# Editing a minibinder against an Acinetobacter spore coat protein U domain-containing protein

This site on the spore coat protein U domain-containing protein from Acinetobacter posed a problem of mixed chemistry. Nonpolar side chains lay among charged and polar ones, so a binder had to cover greasy surface without stranding polar groups away from water. All structures and binding effects described here were predicted by computation, and none was measured.

Target sequence: MKKLITAMLLSIALTPTTYGAPTPFKINQKTGFITYGSCHMESCSWAKSVSTTIIQNTPNQAILDVKILGGNSPDVSNAAKKISWAKKPHKITLTCSYQHPSISIGGQLDVLPLNSFGVPRVLESSANLYFAYCHSFNGDISDGIKKFGYNVQPE

Starting minibinder: MRRRRAAEIRSVRLVEEDERERHYLVKFELDGRRYAVDVAVTREGRAHVDSEKVPDDIKLIAMLAALYDARIVSADDLRLVVR

Computed backbone of the complex, before any changes:
């Protein structure tokens, strides 16, 4: 009696390559780091991290509850020495997503239109927060959009 | 004779205000494309868009939508541009 082991030729999966897959999020949970917001006229906004709690973290999406101290300065020069910090932190929620990058502040949800057309100026501080927390990136918004391959149209 | 393209205004929201200007986030659709534009409205009721990347026709639509929301222009004024 011969033992015949039938070779199984199962598991031929036509798996697509992962070429062009988005860069994984690099969530920044450090405390005390300062994020530049935006400047308009004689007022520049800043945020200092107090805490970051990861609510969800999947390959396609992360949701972050972040406490920040808001700050203001008269200009960007010598900013670290001139920032007037709020006394109480406030909470924001960041959704790290290549499809729907978003921020919620005070119950107002904004999907960030991270594309080559540009982010509206009133959303620049939100976009800077998004890149700082979701990607640990502190460069210019336009450089972040190119670096990470965002192409999100406004909603 | 002007060429008019129908723009669908999706939202106009006052986002921030300082002593000189109010800033509106204007969202609209034109020709199947969606736009989000920051429009500043001065105390004198003048609108401007500071972006160098926004085409002039898109700026005009966004500015008129903000001025209408701010009650500076009327629906009749919008008929000259939006409809």
């Amino acid at each position: 009696m011969k033992k015949l082991i039938t070779a199984m030729l199962l598991s031929i999966a036509l798996t697509p390559t992962t070429y062009g897959a988005p860069t994984p999020f690099k969530i920044n949970q450090k405390t005390g780091f300062i994020t530049y917001g935006s400047c308009h006229m004689e007022s520049c906004s800043w945020a200092k991290s107090v805490s970051t709690t990861i609510i969800q973290n999947t390959p396609n999406q992360a949701i972050l509850d972040v406490k920040i101290l808001g700050g203001n300065s008269p200009d960007v020069s010598n900013a670290a020495k001139k920032i007037s910090w709020a006394k109480k932190p406030h909470k924001i929620t960041l959704t790290c997503s290549y499809q729907h990058p978003s921020i919620s502040i005070g119950g107002q949800l904004d999907v960030l239109p991270l594309n080559s057309f540009g982010v509206p100026r009133v959303l620049e501080s939100s976009a800077n927060l998004y890149f700082a927390y979701c990607h640990s990136f502190n460069g210019d918004i336009s450089d972040g959009i190119k670096k990470f391959g965002y192409n999100v149209q406004p909603e | 004779m002007r060429r008019r393209r129908a723009a669908e205004i999706r939202s106009v929201r006052l986002v921030e205000e300082d002593e000189r200007e109010r800033h509106y986030l204007v969202k609209f659709e034109l020709d199947g494309r969606r736009y989000a534009v920051d429009v500043a409205v001065t105390r004198e009721g003048r609108a401007h868009v500071d972006s160098e990347k926004v085409p002039d026709d898109i700026k005009l639509i966004a500015m008129l939508a903000a001025l209408y929301d701010a009650r500076i222009v009327s629906a009749d004024d919008l008929r000259l541009v939006v409809r």

The 83-residue binder met the target mainly through three strands. Each variant was built from the best design so far, called the reference, and compared with it.

## p.Arg10Pro/p.Glu16Lys/p.Glu21His

For p.Arg10Pro/p.Glu16Lys/p.Glu21His, binding was expected to fall sharply. In the binder's strands, Arg10 had hydrogen-bonded to the backbone of target Glu155, Glu16 had touched target Val122, and Glu21 had hydrogen-bonded to target His40. The variant could not be placed reliably. Proline may have disrupted the first strand, but its effect was not isolated.

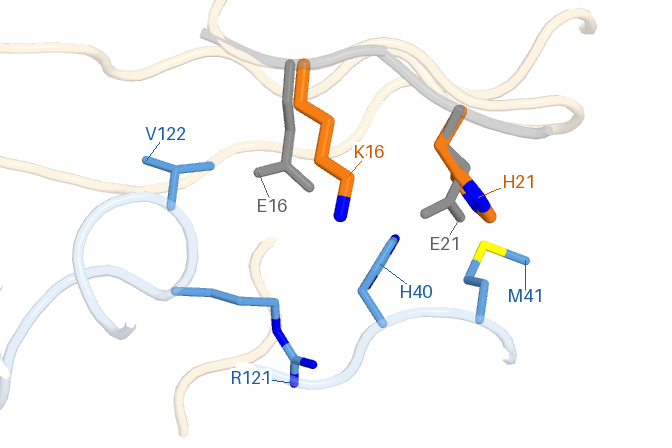
Edits p.Glu21His/p.Glu16Lys, with old side chains gray, new ones orange, and target His40, Met41, Arg121 and Val122 blue. Only one of the repeated predictions is pictured each time, with dashes for its possible hydrogen bonds; the text goes by what most predictions agree on, which may be fewer bonds.

## p.Glu21Thr/p.Tyr35Leu

With p.Glu21Thr/p.Tyr35Leu, predicted affinity went far down. Binder Glu21 had met target His40 and Met41, while Tyr35, on the binder's third strand, had rested against target Phe117. The shorter replacements may have lacked the reach, though no dependable complex emerged to show it.

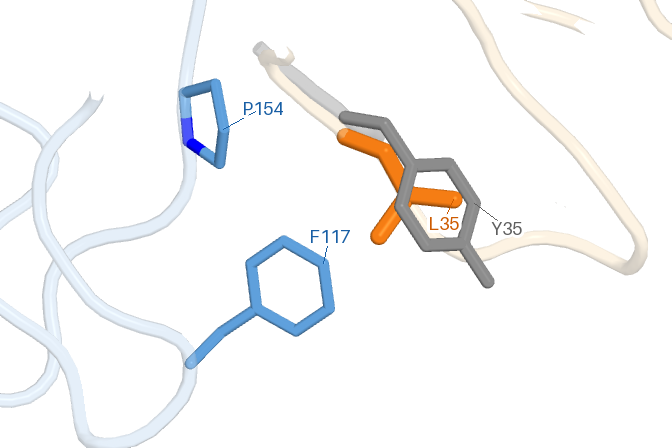
Edit p.Tyr35Leu beside target Phe117 and Pro154.

## p.Glu16Ala/p.Arg20Lys

When p.Glu16Ala/p.Arg20Lys was introduced, the modelled complex was weaker. Binder Glu16 had lain against target Val122, and binder loop residue Arg20 against target Met41. The new geometry was uncertain, but both edits reduced the side-chain surface available for packing.

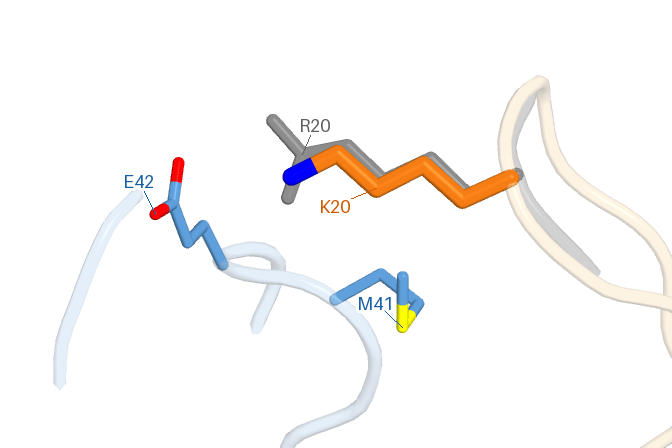
Edit p.Arg20Lys near target Met41 and Glu42.

## p.Ala36Tyr/p.Lys53Arg

As for p.Ala36Tyr/p.Lys53Arg, the design was predicted to bind far worse. Binder Ala36 had sat against target Pro154, while binder loop residue Lys53 had only grazed target Ser116 and Phe117. Tyrosine may have crowded the space alanine occupied, although the variant's placement was unresolved.

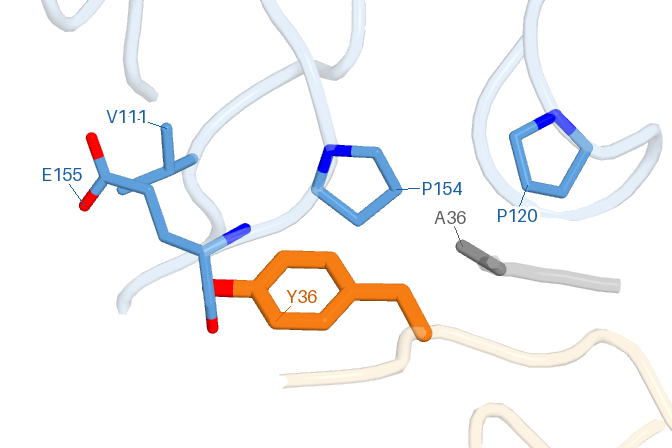
Edit p.Ala36Tyr among target Val111, Pro120, Pro154 and Glu155.

## p.Glu21Asp/p.Lys53Ser

For p.Glu21Asp/p.Lys53Ser, the prediction was a fall in binding, with no trustworthy arrangement of the chains. Aspartate kept binder Glu21's charge but shortened its reach, perhaps compromising the hydrogen bond to target His40. Shortening binder Lys53 could also have contributed.

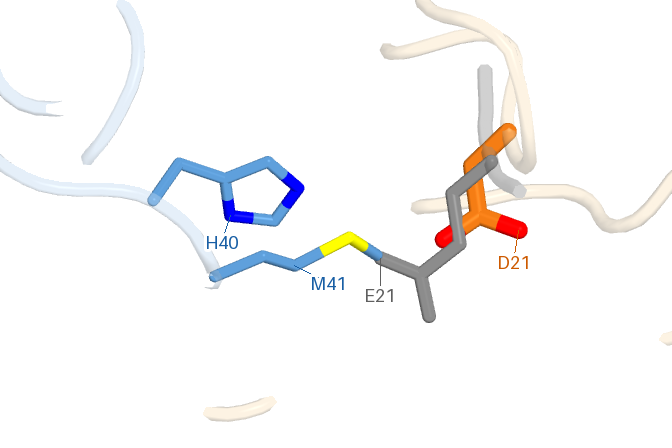
Edit p.Glu21Asp beside target His40 and Met41.

## p.Arg20Val/p.Glu21Asp/p.Pro55Val

With p.Arg20Val/p.Glu21Asp/p.Pro55Val, computed affinity went down. Binder Val20 still covered target Met41, but binder Asp21 merely brushed target His40, and binder Val55 lost the proline's contact with target Phe117. Binder Asp18 picked up a hydrogen bond to His40, while binder His23 lost its bond to target Arg121. The losses apparently outweighed the gain.

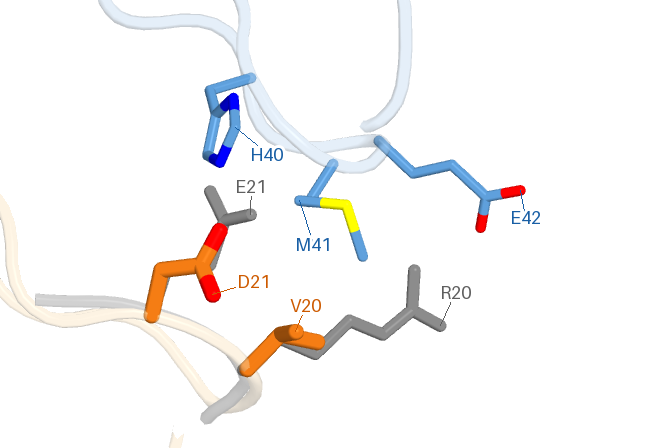
Edits p.Glu21Asp/p.Arg20Val near target His40, Met41 and Glu42.

## p.Arg13Tyr/p.His23Tyr

When p.Arg13Tyr/p.His23Tyr was introduced, the predicted complex was far weaker and its geometry unclear. Binder Arg13 had formed a salt bridge with target Asp110, and binder His23 had hydrogen-bonded to target His40 and Arg121. Tyrosine offered neither arginine's charge nor histidine's ring nitrogens, so either strand edit could have been costly.

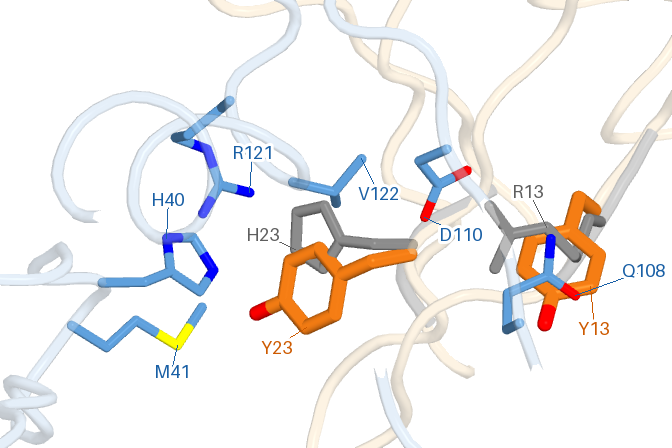
Edits p.Arg13Tyr/p.His23Tyr overlaid on the earlier pose, near target His40, Gln108, Asp110 and Arg121.

## p.Arg20Asp/p.Lys53Gly

As for p.Arg20Asp/p.Lys53Gly, predicted binding ended up far worse. A short carboxylate probably suited target Met41 less than binder Arg20's long side chain had, and glycine may have loosened the other binder loop. Without a reliable structure, neither idea could be checked.

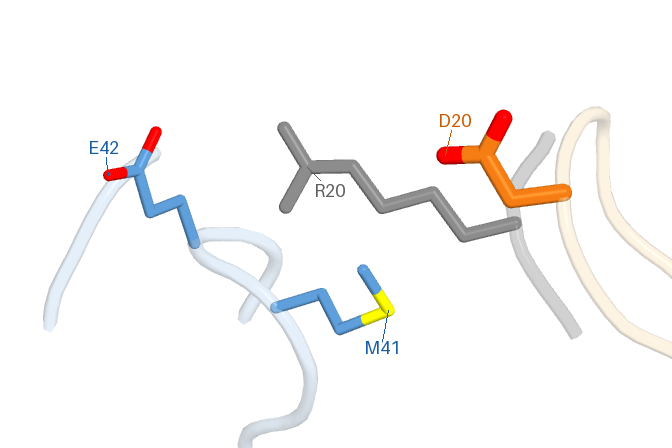
Edit p.Arg20Asp beside target Met41 and Glu42.

## p.Val37Met/p.Lys53Phe

For p.Val37Met/p.Lys53Phe, binding was expected to drop steeply. Binder Val37 had only skimmed target Pro120, and binder Lys53 was similarly peripheral. The variant had no well-defined placement, and these faint contacts did not explain the loss.

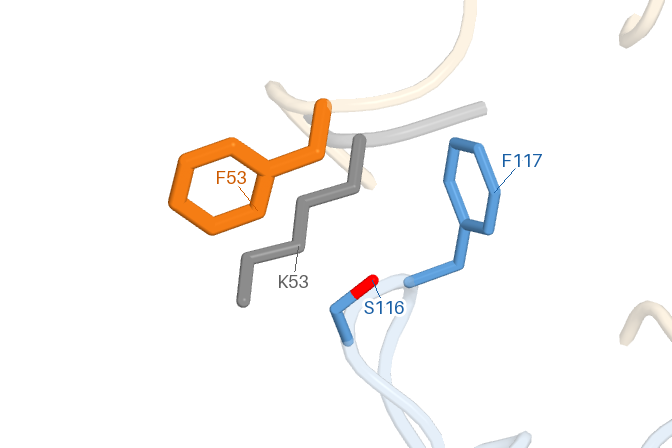
Edit p.Lys53Phe near target Ser116 and Phe117.

## p.Ala6Leu/p.Val15Ala

With p.Ala6Leu/p.Val15Ala, predicted affinity went up. On the binder's first strand, Ala15 rested against target Val122 as valine had, while binder loop position 6 made no lasting contact before or after. The smaller alanine may have let the strand sit more comfortably, but neither edit was tested alone. Both were carried forward in the new reference.

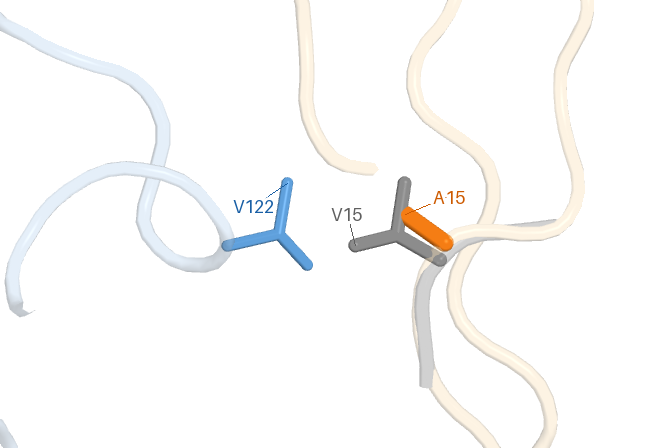
Edit p.Val15Ala beside target Val122.

## p.Lys53Gly/p.Ala70Gly

When p.Lys53Gly/p.Ala70Gly was introduced, the modelled complex was about as tight as before. Binder position 53 lost its light touch on target Ser116 and Phe117, and binder Pro55 also left Phe117. Position 70, in the binder's helix, had no steady contact either way. The lost contacts seemed dispensable here, and the reference stood.

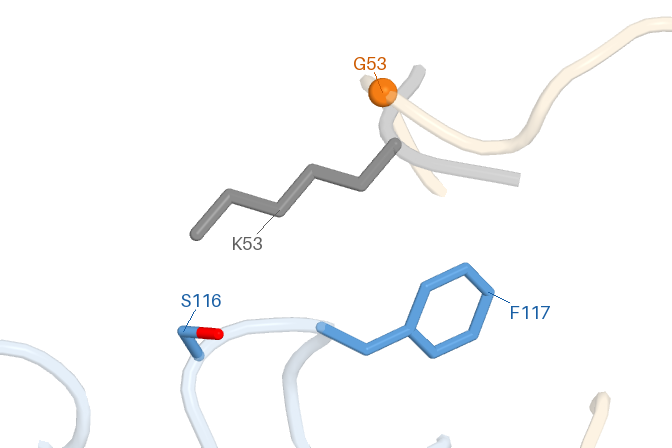
Edit p.Lys53Gly near target Ser116 and Phe117.

## p.Asp56Arg/p.Lys59Arg

As for p.Asp56Arg/p.Lys59Arg, the design was predicted to bind about as well as before. Neither binder loop position engaged the target steadily, with old or new side chains, which probably explained why even a charge reversal was tolerated. The edits were not kept.

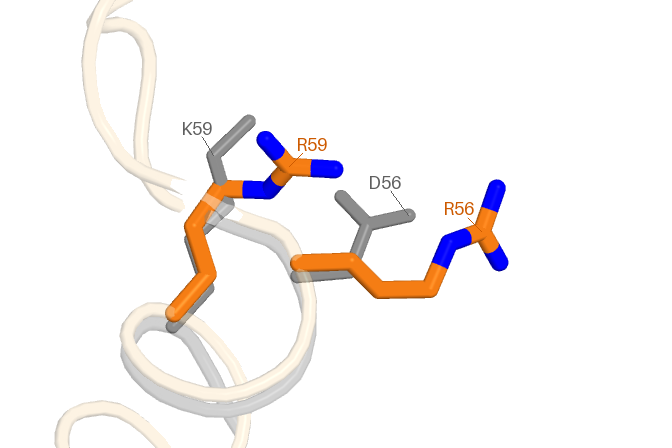
Edits p.Asp56Arg/p.Lys59Arg, with no target residue close enough to draw.

## p.Leu25Thr/p.Arg34Trp/p.Val37Phe

For p.Leu25Thr/p.Arg34Trp/p.Val37Phe, a large fall in binding was predicted. Leu25, on the binder's second strand, had nestled against target Pro120, Val122 and Leu123, and binder Arg34 against target Pro154. Small, polar threonine probably covered the greasy patch poorly, and the new aromatic rings may have crowded the interface. No convincing complex emerged.

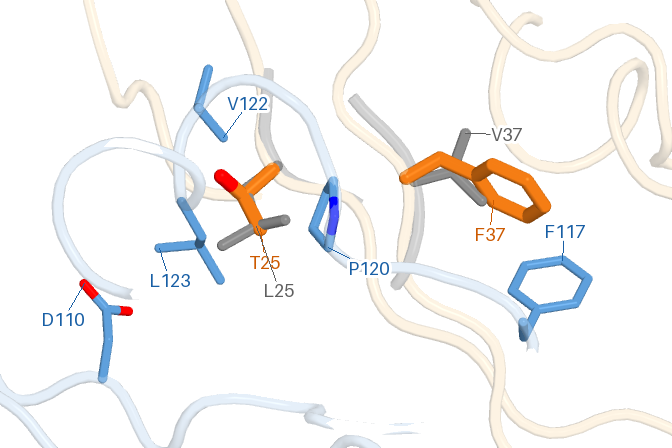
Edits p.Leu25Thr/p.Val37Phe overlaid on the earlier pose, near target Phe117, Pro120, Val122 and Leu123.

## p.Arg13Tyr/p.Tyr35Phe/p.Asp38Met

With p.Arg13Tyr/p.Tyr35Phe/p.Asp38Met, computed affinity went far down and placement became uncertain. In the reference, third-strand Asp38 formed a salt bridge with target Arg121 and a hydrogen bond to the backbone of target Val122. Removing its charge together with that of binder Arg13 plausibly did the damage, though binder Tyr35 also lost its hydroxyl.

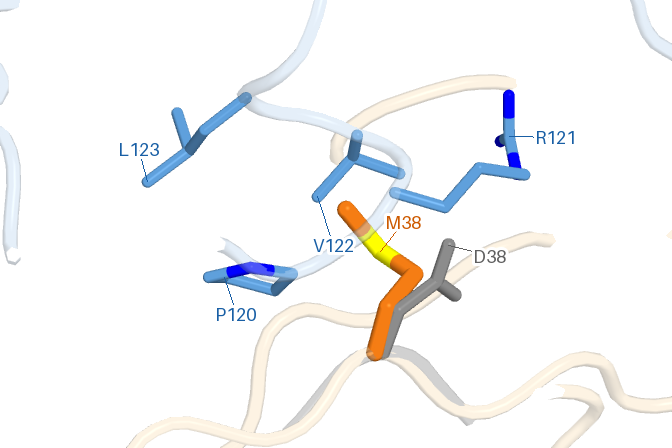
Edit p.Asp38Met overlaid on the earlier pose, beside target Pro120 through Leu123.

## p.Glu8Thr/p.Asp38Gln/p.Ser51Asp

When p.Glu8Thr/p.Asp38Gln/p.Ser51Asp was introduced, the predicted complex was weaker. Binder Gln38 hydrogen-bonded to the backbone of target Arg121 and Val122 but, being neutral, could not keep the salt bridge, a likely cost. The binder shifted, and its His23 left target Val122. Binder positions 8 and 51 had no persistent contacts in either design.

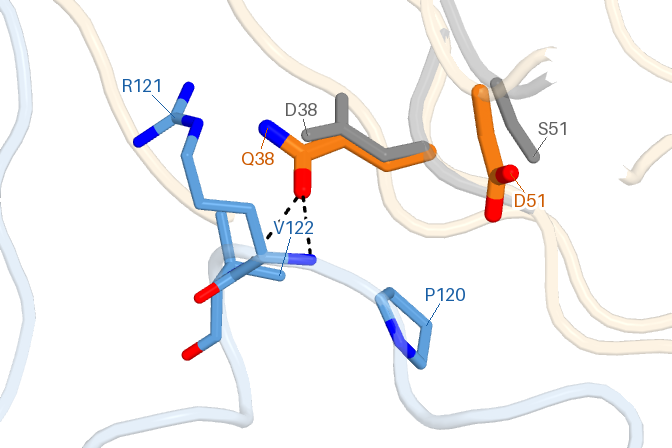
Edits p.Asp38Gln/p.Ser51Asp near target Pro120, Arg121 and Val122, with the old binder overlaid on the new pose.

## p.Arg34Leu/p.Ala36Leu/p.Asp38Leu

As for p.Arg34Leu/p.Ala36Leu/p.Asp38Leu, modelled binding ended up far worse, with no settled geometry. Binder Arg34 had touched target Pro154, and binder Ala36 had fitted against target Pro120 and Pro154. Leucine may have been too bulky at 36, and at 38 it offered target Arg121 no countercharge.

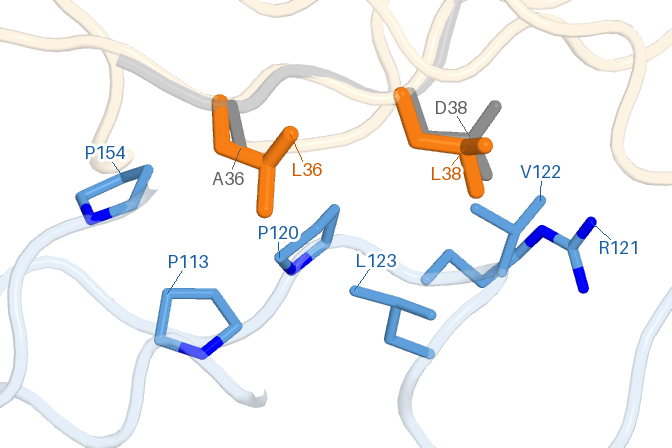
Edits p.Asp38Leu/p.Ala36Leu overlaid on the earlier pose, near target Pro120, Arg121, Val122 and Pro154.

## p.Arg13Asn/p.Asp38Leu

For p.Arg13Asn/p.Asp38Leu, binding was expected to fall greatly. The binder lost the charges that had paired with target Asp110 and Arg121, and could not be positioned with confidence. This suggested that the salt bridges mattered, without showing which mattered more.

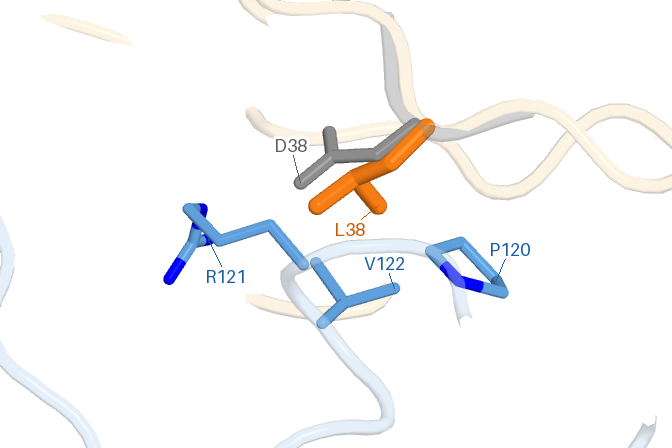
Edit p.Asp38Leu overlaid on the earlier pose, beside target Pro120, Arg121 and Val122.

## p.Glu16Asp/p.Arg34Lys

With p.Glu16Asp/p.Arg34Lys, predicted affinity went down. In the reference, binder Glu16 formed a salt bridge with target Arg121, whereas the shorter Asp16 only grazed target Val122. Binder Lys34 preserved the contact with target Pro154, so lost reach at 16 seemed the likelier cause.

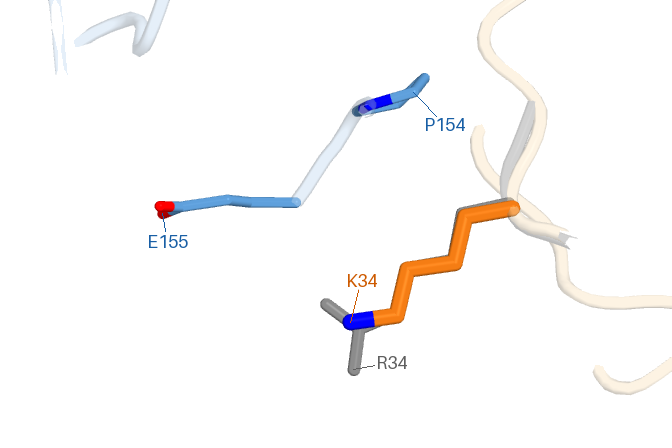
Edit p.Arg34Lys beside target Pro154 and Glu155.

## p.Glu52Arg/p.Lys53Gly/p.Ile61Glu

When p.Glu52Arg/p.Lys53Gly/p.Ile61Glu was introduced, the modelled complex was far tighter. Binder loop residue Glu52 had made no steady contact, but Arg52 formed a salt bridge with target Glu124 and lay against target Arg121 despite their like charges. Binder Gly53 made a backbone-to-backbone hydrogen bond with target Phe117, and binder Asp50 came to rest on Arg121. Position 61, in the binder's helix, remained out of steady contact.

In exchange, binder Arg34 left target Pro154, binder Tyr35 left target Phe117, and binder Asp38 lost its hydrogen bond to the target backbone. Gly53 had brought no gain in its earlier combinations, so its flexibility may have helped only alongside Arg52, although no edit was isolated. All three were carried forward.

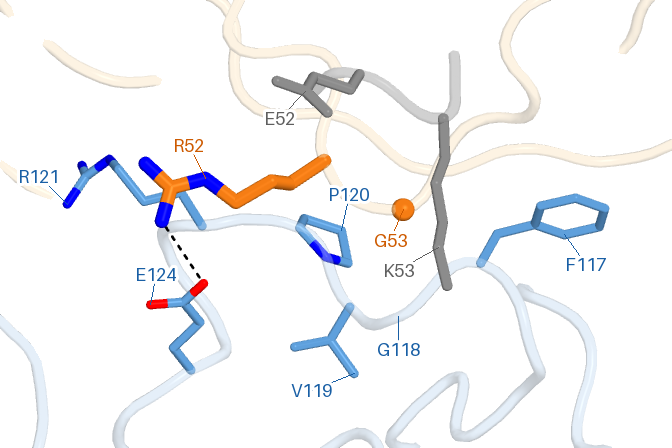
Edits p.Glu52Arg/p.Lys53Gly near target Phe117, Arg121 and Glu124, with the old binder overlaid on the new pose.

## The resulting design

The best design overall carried p.Ala6Leu/p.Val15Ala/p.Glu52Arg/p.Lys53Gly/p.Ile61Glu. It was predicted to bind far better than the start, through a confidently modelled interface.

Final sequence: MRRRRLAEIRSVRLAEEDERERHYLVKFELDGRRYAVDVAVTREGRAHVDSRGVPDDIKLEAMLAALYDARIVSADDLRLVVR

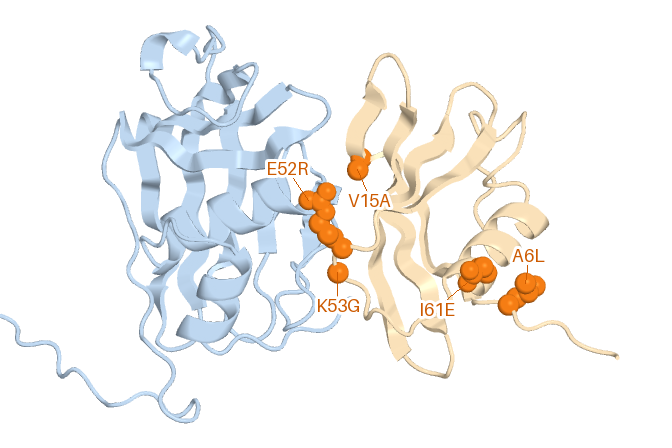
The whole final complex, with the target pale blue, the binder pale orange and side chains that differ from the start as orange spheres.

## What the predictions favored

The predictions favored nonpolar cover for the target's Pro120, Val122 and Leu123, supplied by binder Leu25 with a small Ala15 beside Val122. Binder Ala36 likewise stayed small against target Pro154, while the long binder Arg20 covered target Met41.

Around that patch, they favored polar partners with matching charge and sufficient reach. Binder Arg13 paired with target Asp110, binder Glu16 and Asp38 with target Arg121, and binder His23 hydrogen-bonded to target His40 and Arg121. The largest predicted gain came with a binder loop that offered Arg52 to target Glu124 and the Gly53 backbone to target Phe117.

Because edits always came in groups, the cautions remained inferences. The predictions argued against neutralizing binder positions 13 and 38, shortening the glutamates at 16 and 21 (though Glu21 was not among the final contacts), making 25 small and polar, adding bulk at 36 or 37, and placing proline in an interface strand.